# Shaping a minibinder against a PadR-family protein

A lone cysteine, the only one in the target's sequence, sat near the end of a helix at the binding site. The target was a transcription regulator PadR N-terminal domain-containing protein from Actinomycetes, and the binder was a 78-residue minibinder. Nothing was tested at the bench: every structure and every effect on binding was a computed prediction.

Target sequence: MGNPRMTIPTQLVLRAFLEDPTREMYGLEICEAAGLASGTIHPILARFEGVGWLESQFEEIDPSEQGRPRRRYYHLTPDGIEQARLALANAHTKVGRILGVRPGVAGGAL

Starting binder: MSEEEYRRLLRAIEEEFRELSAELRALYSGQIEGARRYGAEGAPFSVAQIKRAYAKQYRALVAYFDELRRALERRRRQ

Predicted complex (target, then binder):
């Protein structure tokens, strides 16, 4: 009940993770899955990590051997999976709630 | 339902559609500007990819609001 209103970018990030809740994704993959730029994604990821919905860890590689920096991978926690599903289920428009129409914005109707 | 209630709900549907459409447009306009200004470092994908993502989300928004209008019409006819 303490969740703020689900903005469009926030819903897109949650749907991207819920498409495969067991998947770990790093920043570029999240951007691609959610269809959002990095500057929009990172505040959302930080917020979800802060409330325990996401966790992250650096991959275990040697950057000098791989020729690149270590990537930070994010995944939904068990609580995050449940809370994300509840948040999306409760992301009604005002009129949609009155008319009994399920929320389906962002990733909704085909 | 009364004609007054029908008109009120229809106006609310159109107002919400307008608000969410504007929000979606502003989000993707900012993404396109970032991609043009900063290239790959500012955005992980091309302007063309961003436009396709916008079109997909806009179609979903339109479809959802069409469903709302149909639900309202069903209630009106009861």
């Amino acid at each position: 009940m303490g969740n703020p209103r689900m903005t469009i970018p926030t819903q897109l990030v949650l749907r991207a993770f819920l498409e495969d809740p067991t998947r770990e994704m790093y920043g570029l993959e999240i951007c691609e899955a959610a269809g959002l730029a990095s500057g929009t994604i990172h505040p959302i990821l930080a917020r979800f990590e802060g409330v325990g919905w996401l966790e992250s860890q650096f991959e275990e590689i040697d950057p000098s051997e791989q020729g690149r920096p270590r990537r930070r991978y994010y995944h939904l926690t068990p609580d995050g999976i449940e809370q994300a599903r509840l948040a999306l289920a409760n992301a009604h428009t005002k009129v949609g709630r009155i008319l009994g129409v399920r929320p389906g914005v962002a990733g909704g109707a085909l | 339902m009364s004609e007054e209630e029908y008109r009120r709900l229809l106006r609310a549907i159109e107002e919400e559609f307008r608000e969410l459409s504007a929000e979606l447009r502003a989000l993707y306009s900012g993404q396109i500007e970032g991609a043009r200004r900063y290239g790959a470092e500012g955005a992980p994908f091309s302007v063309a990819q961003i436009k396709r993502a916008y079109a997909k989300q806009y179609r979903a928004l339109v479809a959802y609001f069409d469903e709302l209008r149909r639900a309202l019409e069903r209630r009106r006819r009861q």

The binder's two helices and connecting loop met the target in two main regions. The loop and the later part of helix 1 lay against target Ile8, Pro9 and the stretch from Leu28 to Ala37, which included that cysteine, Cys31. The earlier part of helix 1 and the later part of helix 2 met target residues between Thr93 and Pro103. Each candidate made one swap in the running best, initially the starting binder.

## 1. E16S

When E16S was modeled, the complex with the target was destabilized. In helix 1, binder Glu16 had rested against target Thr93 and Lys94 and hydrogen-bonded to the backbone of Lys94 and Val95. Serine may have been too short to do likewise, but the candidate had no reliable bound arrangement in which to check. The swap was dropped.

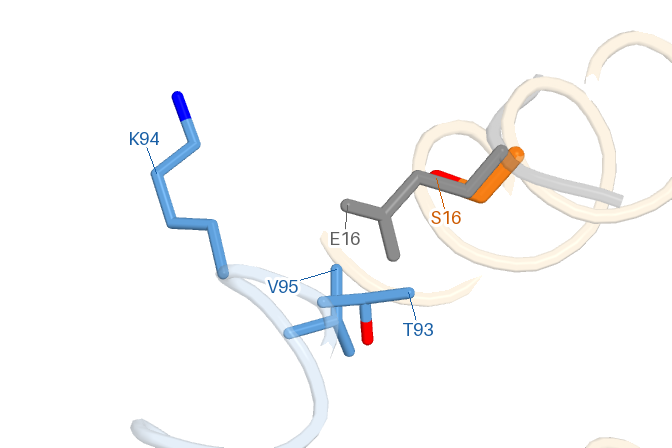
E16S beside target Thr93, Lys94 and Val95, with the old side chain gray, the new one orange and target residues blue. Only one of the repeated predictions is pictured each time, with dashes for its possible hydrogen bonds; the discussion ignores those that don't recur across predictions.

## 2. P44G

The binder bearing P44G outperformed the running best in predicted binding. Its loop residue Pro44 had leaned on target Leu28 and Cys31, whereas glycine only grazed Leu28 and Ser38. However, binder Ala43 gained a backbone-to-backbone hydrogen bond with target Ser38, and binder Tyr28 and Phe45 gained packing against target Gly35 and Ala37, respectively. Binder Leu24 lost target Ile8.

Proline restricts the backbone and glycine frees it, which perhaps let the loop settle more favorably. P44G was carried forward.

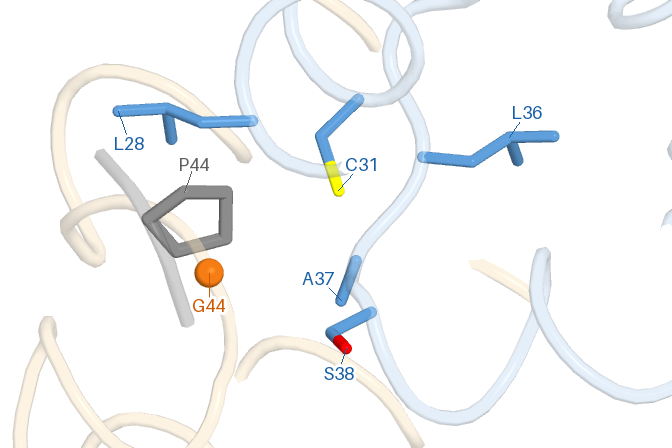
P44G with target Leu28, Cys31, Leu36, Ala37 and Ser38.

## 3. A12M

Next came A12M, and the resulting binder was predicted to be about as tight as the running best. In helix 1, binder Ala12 had only brushed target Val95. Methionine packed against it, but binder Tyr64 lost its hydrogen bond and packing with target Thr93. Gain and loss may have canceled, and alanine stayed.

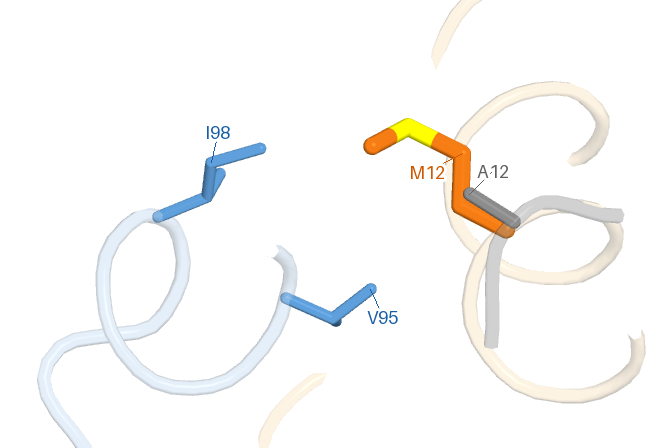
A12M with target Val95 and Ile98.

## 4. E23F

For the E23F variant, the computed strength of binding shrank sharply. Binder Glu23, in helix 1, had made only marginal contact with target Ile8, and the phenylalanine candidate could not be placed on the target with confidence. A bulky ring might have crowded the interface, but the contacts did not explain so large a loss. Glutamate was retained.

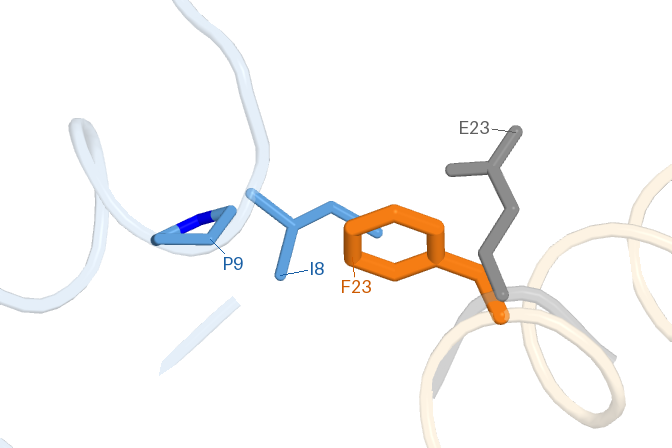
E23F near target Ile8 and Pro9.

## 5. A43P

When A43P was modeled, the stability of the complex was essentially unaffected. Binder Ala43 had linked the loop's backbone to that of target Ser38 through a hydrogen bond. Proline made no lasting target contact, while binder Phe45 picked up target Glu32. That hydrogen bond therefore seemed dispensable here, and was probably not the whole explanation for P44G. The swap was not kept.

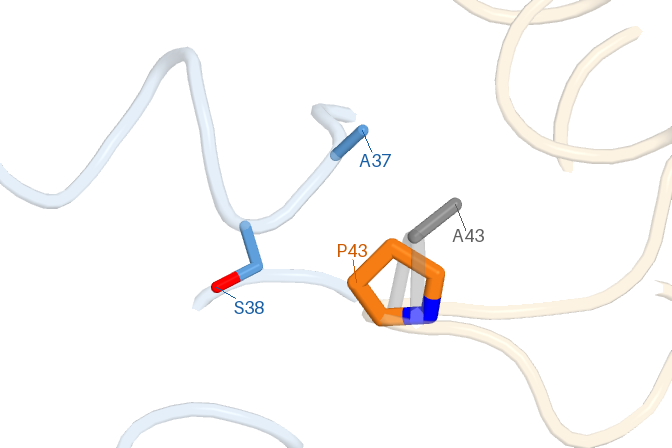
A43P beside target Ala37 and Ser38.

## 6. L27P

The binder bearing L27P was predicted to underperform the running best by a wide margin. Binder Leu27 had packed against target Pro9, which the new proline scarcely reached. Although binder Tyr28 gained target Leu36, binder Glu16, Ala43 and Phe45 each lost an interaction.

Proline lacks the backbone NH that a helix uses for hydrogen bonding, so these scattered losses suggested a distorted helix 1. Leucine stayed.

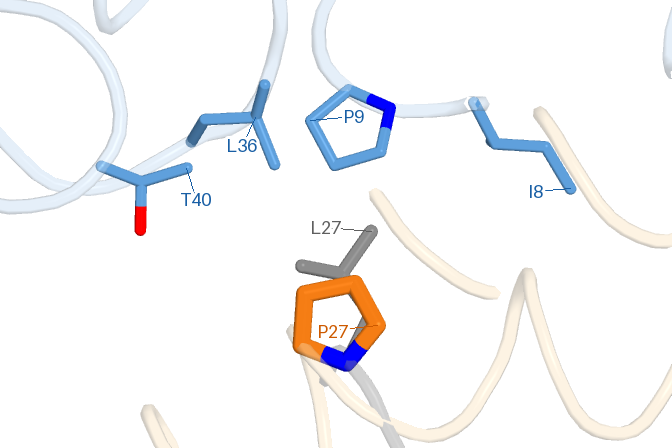
L27P with target Ile8, Pro9, Leu36 and Thr40.

## 7. E16N

With E16N under evaluation, the prediction was a looser binder than the running best. Binder Glu16 had lain against target Lys94 and hydrogen-bonded to its backbone; the shorter, neutral asparagine merely skimmed target Thr93 and Val95. Binder Arg75 also lost its hydrogen bond to the backbone of target Leu99, and binder Phe45 traded target Ala37 for Glu32. The penalty may thus have arisen partly away from the swap, which was dropped.

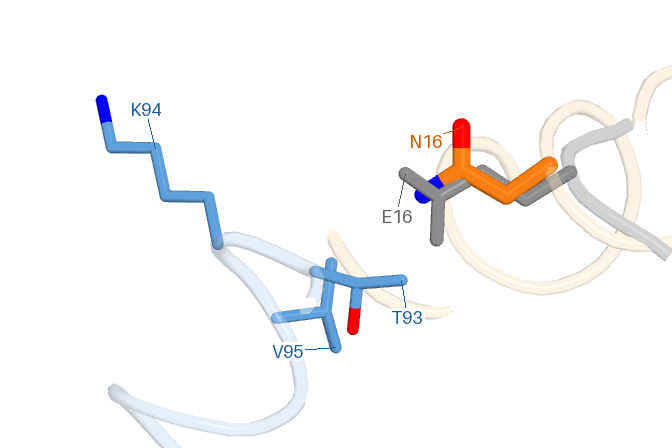
E16N beside target Thr93, Lys94 and Val95.

## 8. L68G

For the L68G variant, predicted binding weakened. In helix 2, binder Leu68 had rested on target Val101, while glycine made only faint contact with Val95 and Leu99. Binder Phe65 and Phe45 gained target Val95 and Glu32, respectively, but hydrogen bonds from binder Ala43 to target Ser38 and binder Arg75 to target Leu99 disappeared. Glycine removed hydrophobic bulk and generally suits helices poorly, and either could have mattered. Leucine was retained.

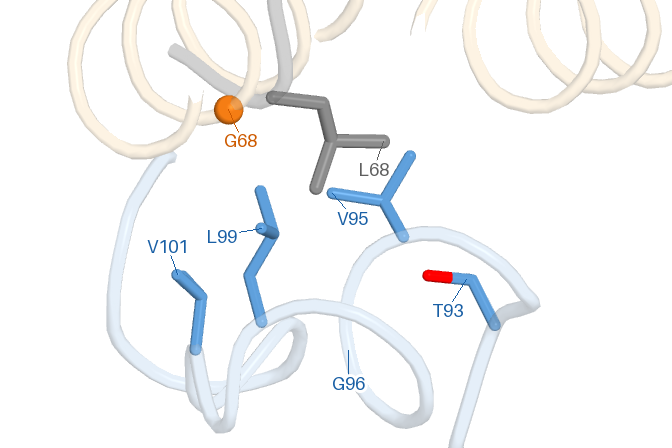
L68G with target Thr93, Val95, Gly96, Leu99 and Val101.

## 9. F45L

When F45L was modeled, the complex was stabilized. In the binder's loop, Phe45 had covered target Cys31, Gly35, Leu36 and Ala37. Leucine kept much the same footprint, with Glu32 in place of Ala37. Nearby, binder Gln31 gained a hydrogen bond to target Thr40, while binder Tyr28 lost its packing against target Gly35.

A smaller hydrophobic side chain plausibly fitted this helix end better and let neighboring residues adjust. F45L joined P44G in the running best.

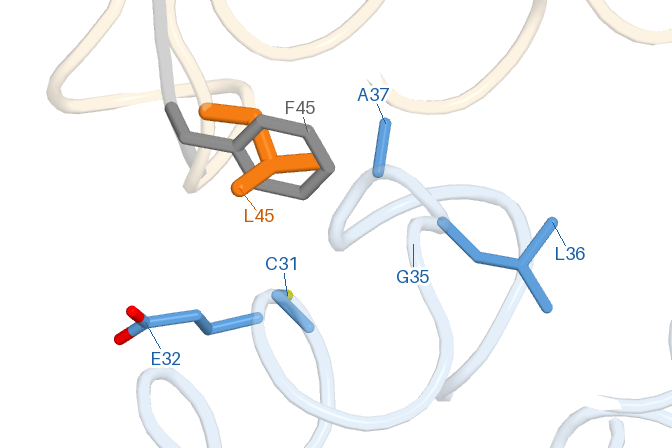
F45L with target Cys31, Glu32, Gly35, Leu36 and Ala37.

## 10. Q31K

The binder bearing Q31K fell far below the running best in predicted binding. From helix 1, binder Gln31 had nestled against target Leu36 and Ala37 and hydrogen-bonded to Thr40 and the Ala37 backbone. Glutamine's amide can both donate and accept hydrogen bonds, whereas lysine's charged tip only donates and is costly to bury. That mismatch was a likely cause, though no trustworthy bound structure emerged. Glutamine stayed.

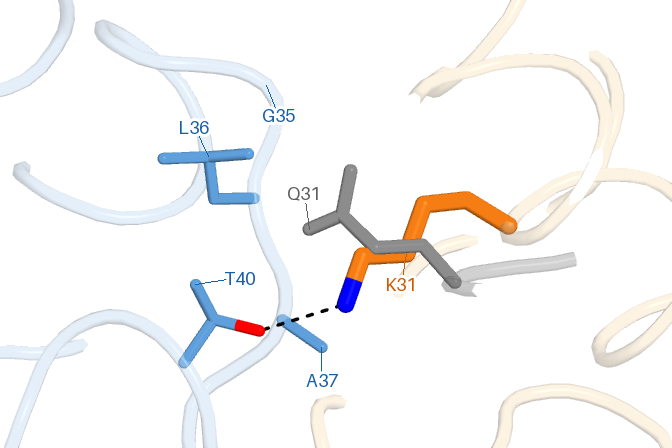
Q31K with target Gly35, Leu36, Ala37 and Thr40.

## 11. E16N

E16N was evaluated again, now alongside binder Leu45, and the candidate was predicted to bind about as tightly as the running best. Binder Glu16's packing against target Thr93 and Lys94, and its hydrogen bond to the Lys94 backbone, gave way to glancing contacts with Thr93 and Val95. This time nothing was lost elsewhere, suggesting that the cost of the swap depended on the rest of the design. It was not adopted.

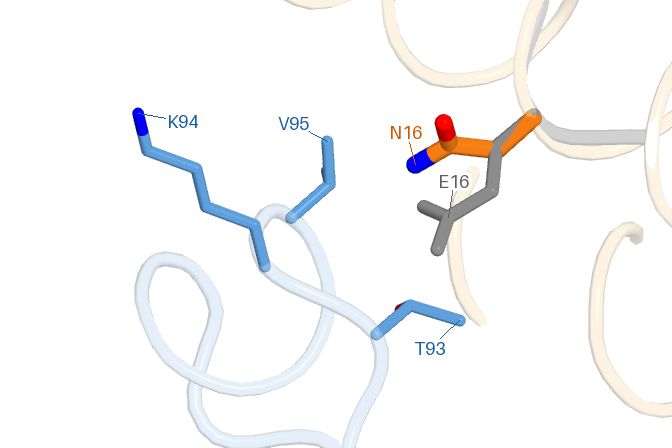
E16N near target Thr93, Lys94 and Val95.

## 12. A12V

For the A12V variant, the expected strength of binding persisted. Valine turned binder Ala12's light touch on target Val95 into proper packing, with no other contact changes. As with methionine, added hydrophobic contact here brought no clear benefit, so alanine remained.

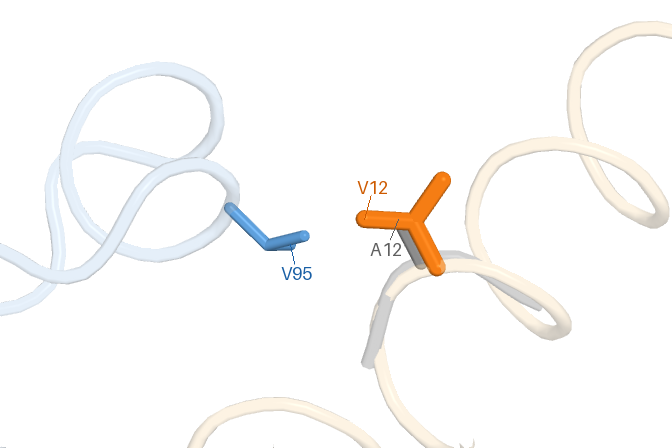
A12V beside target Val95.

## 13. I50L

Modeling I50L gave a more stable complex. In helix 2, binder Ile50 had made no consistent contact with the target, and leucine only just reached target Gly35, Leu36 and Ala37. Such light contacts did not readily explain the gain, though leucine's greater preference for helices may have helped. I50L was carried forward with P44G and F45L.

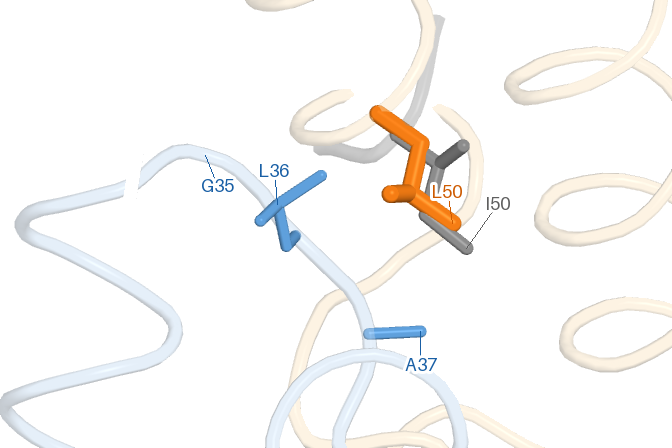
I50L near target Gly35, Leu36 and Ala37.

## 14. Q31L

The binder bearing Q31L was predicted to underperform the running best. Leucine preserved binder Gln31's contact with target Leu36, but lost the packing against Ala37 and the hydrogen bonds to Thr40 and the Ala37 backbone. Together with the lysine result, this suggested that the position needed glutamine's particular polar group as well as its bulk. The swap was dropped.

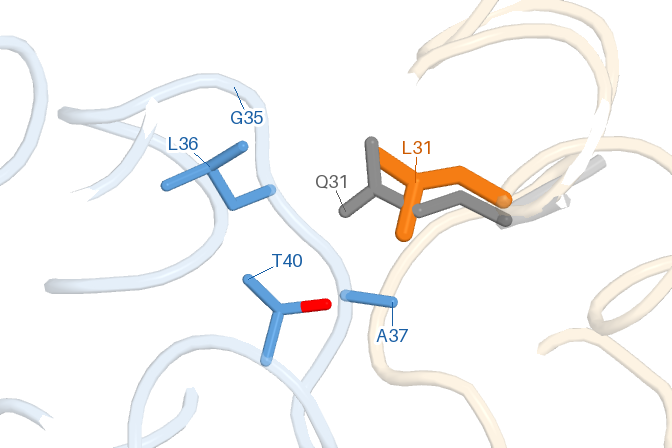
Q31L with target Gly35, Leu36, Ala37 and Thr40.

## 15. A53S

The next swap was A53S, which yielded a binder computed to be about as tight as the running best. In helix 2, binder Ala53 had sat against target Gly35. Serine held that contact and added a hydrogen bond to the glycine's backbone. A hydroxyl must give up water to make such a bond, so the exchange may have been even. Alanine stayed.

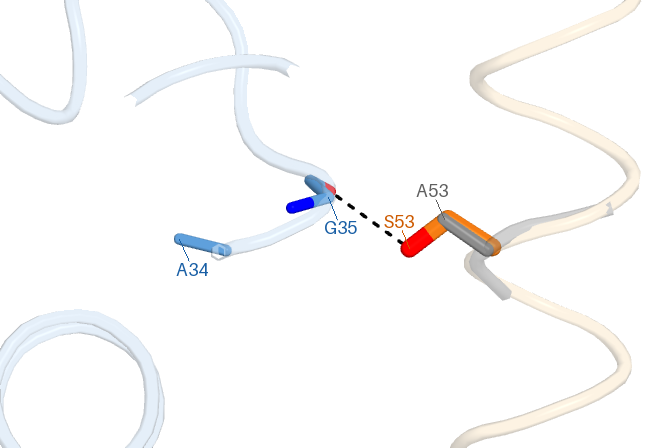
A53S beside target Ala34 and Gly35.

## 16. E16K

For the E16K variant, predicted binding held roughly steady. Lysine kept binder Glu16's contact with target Thr93, but lost the packing against Lys94 and the hydrogen bonds to the Lys94 and Val95 backbone. Neither those bonds nor the negative charge therefore appeared essential in this design. The running best was unchanged.

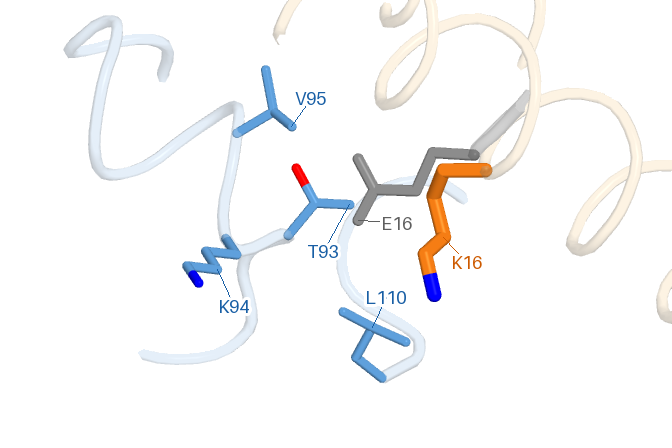
E16K with target Thr93, Lys94, Val95 and Leu110.

## What the target wanted from a binder

The best design overall combined P44G, F45L and I50L. It was predicted to bind far better than the start, with a confidently modeled interface.

Final binder: MSEEEYRRLLRAIEEEFRELSAELRALYSGQIEGARRYGAEGAGLSVAQLKRAYAKQYRALVAYFDELRRALERRRRQ

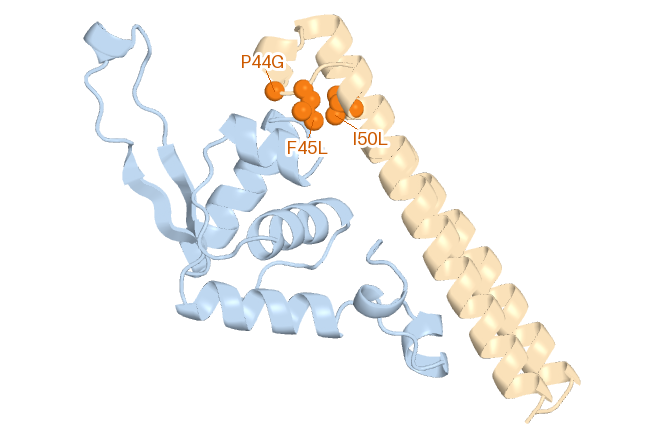
The whole final complex, with the target pale blue, the binder pale orange and side chains that differ from the start as orange spheres.

Around target Cys31 and the Gly35 to Ala37 loop, the predictions favored a flexible binder Gly44, a moderately sized hydrophobic Leu45 and Leu50 close by. They also favored the amide of binder Gln31, which hydrogen-bonded to target Thr40 and the Ala37 backbone.

Along the helices, they favored hydrophobic binder Leu27 against target Pro9 and binder Leu68 against target Val101. Binder Leu9, Ile13, Tyr64, Leu72 and Arg75 also engaged the target's Thr93 to Pro103 stretch, though none was varied. Glutamate was never bettered at binder position 16, although later designs tolerated asparagine or lysine.

The predictions argued against proline at binder position 27, glycine at 68, phenylalanine at 23, lysine or leucine at 31 and, in the starting design, serine at 16. Extra packing at position 12 and an extra hydrogen bond at 53 brought no clear predicted gain.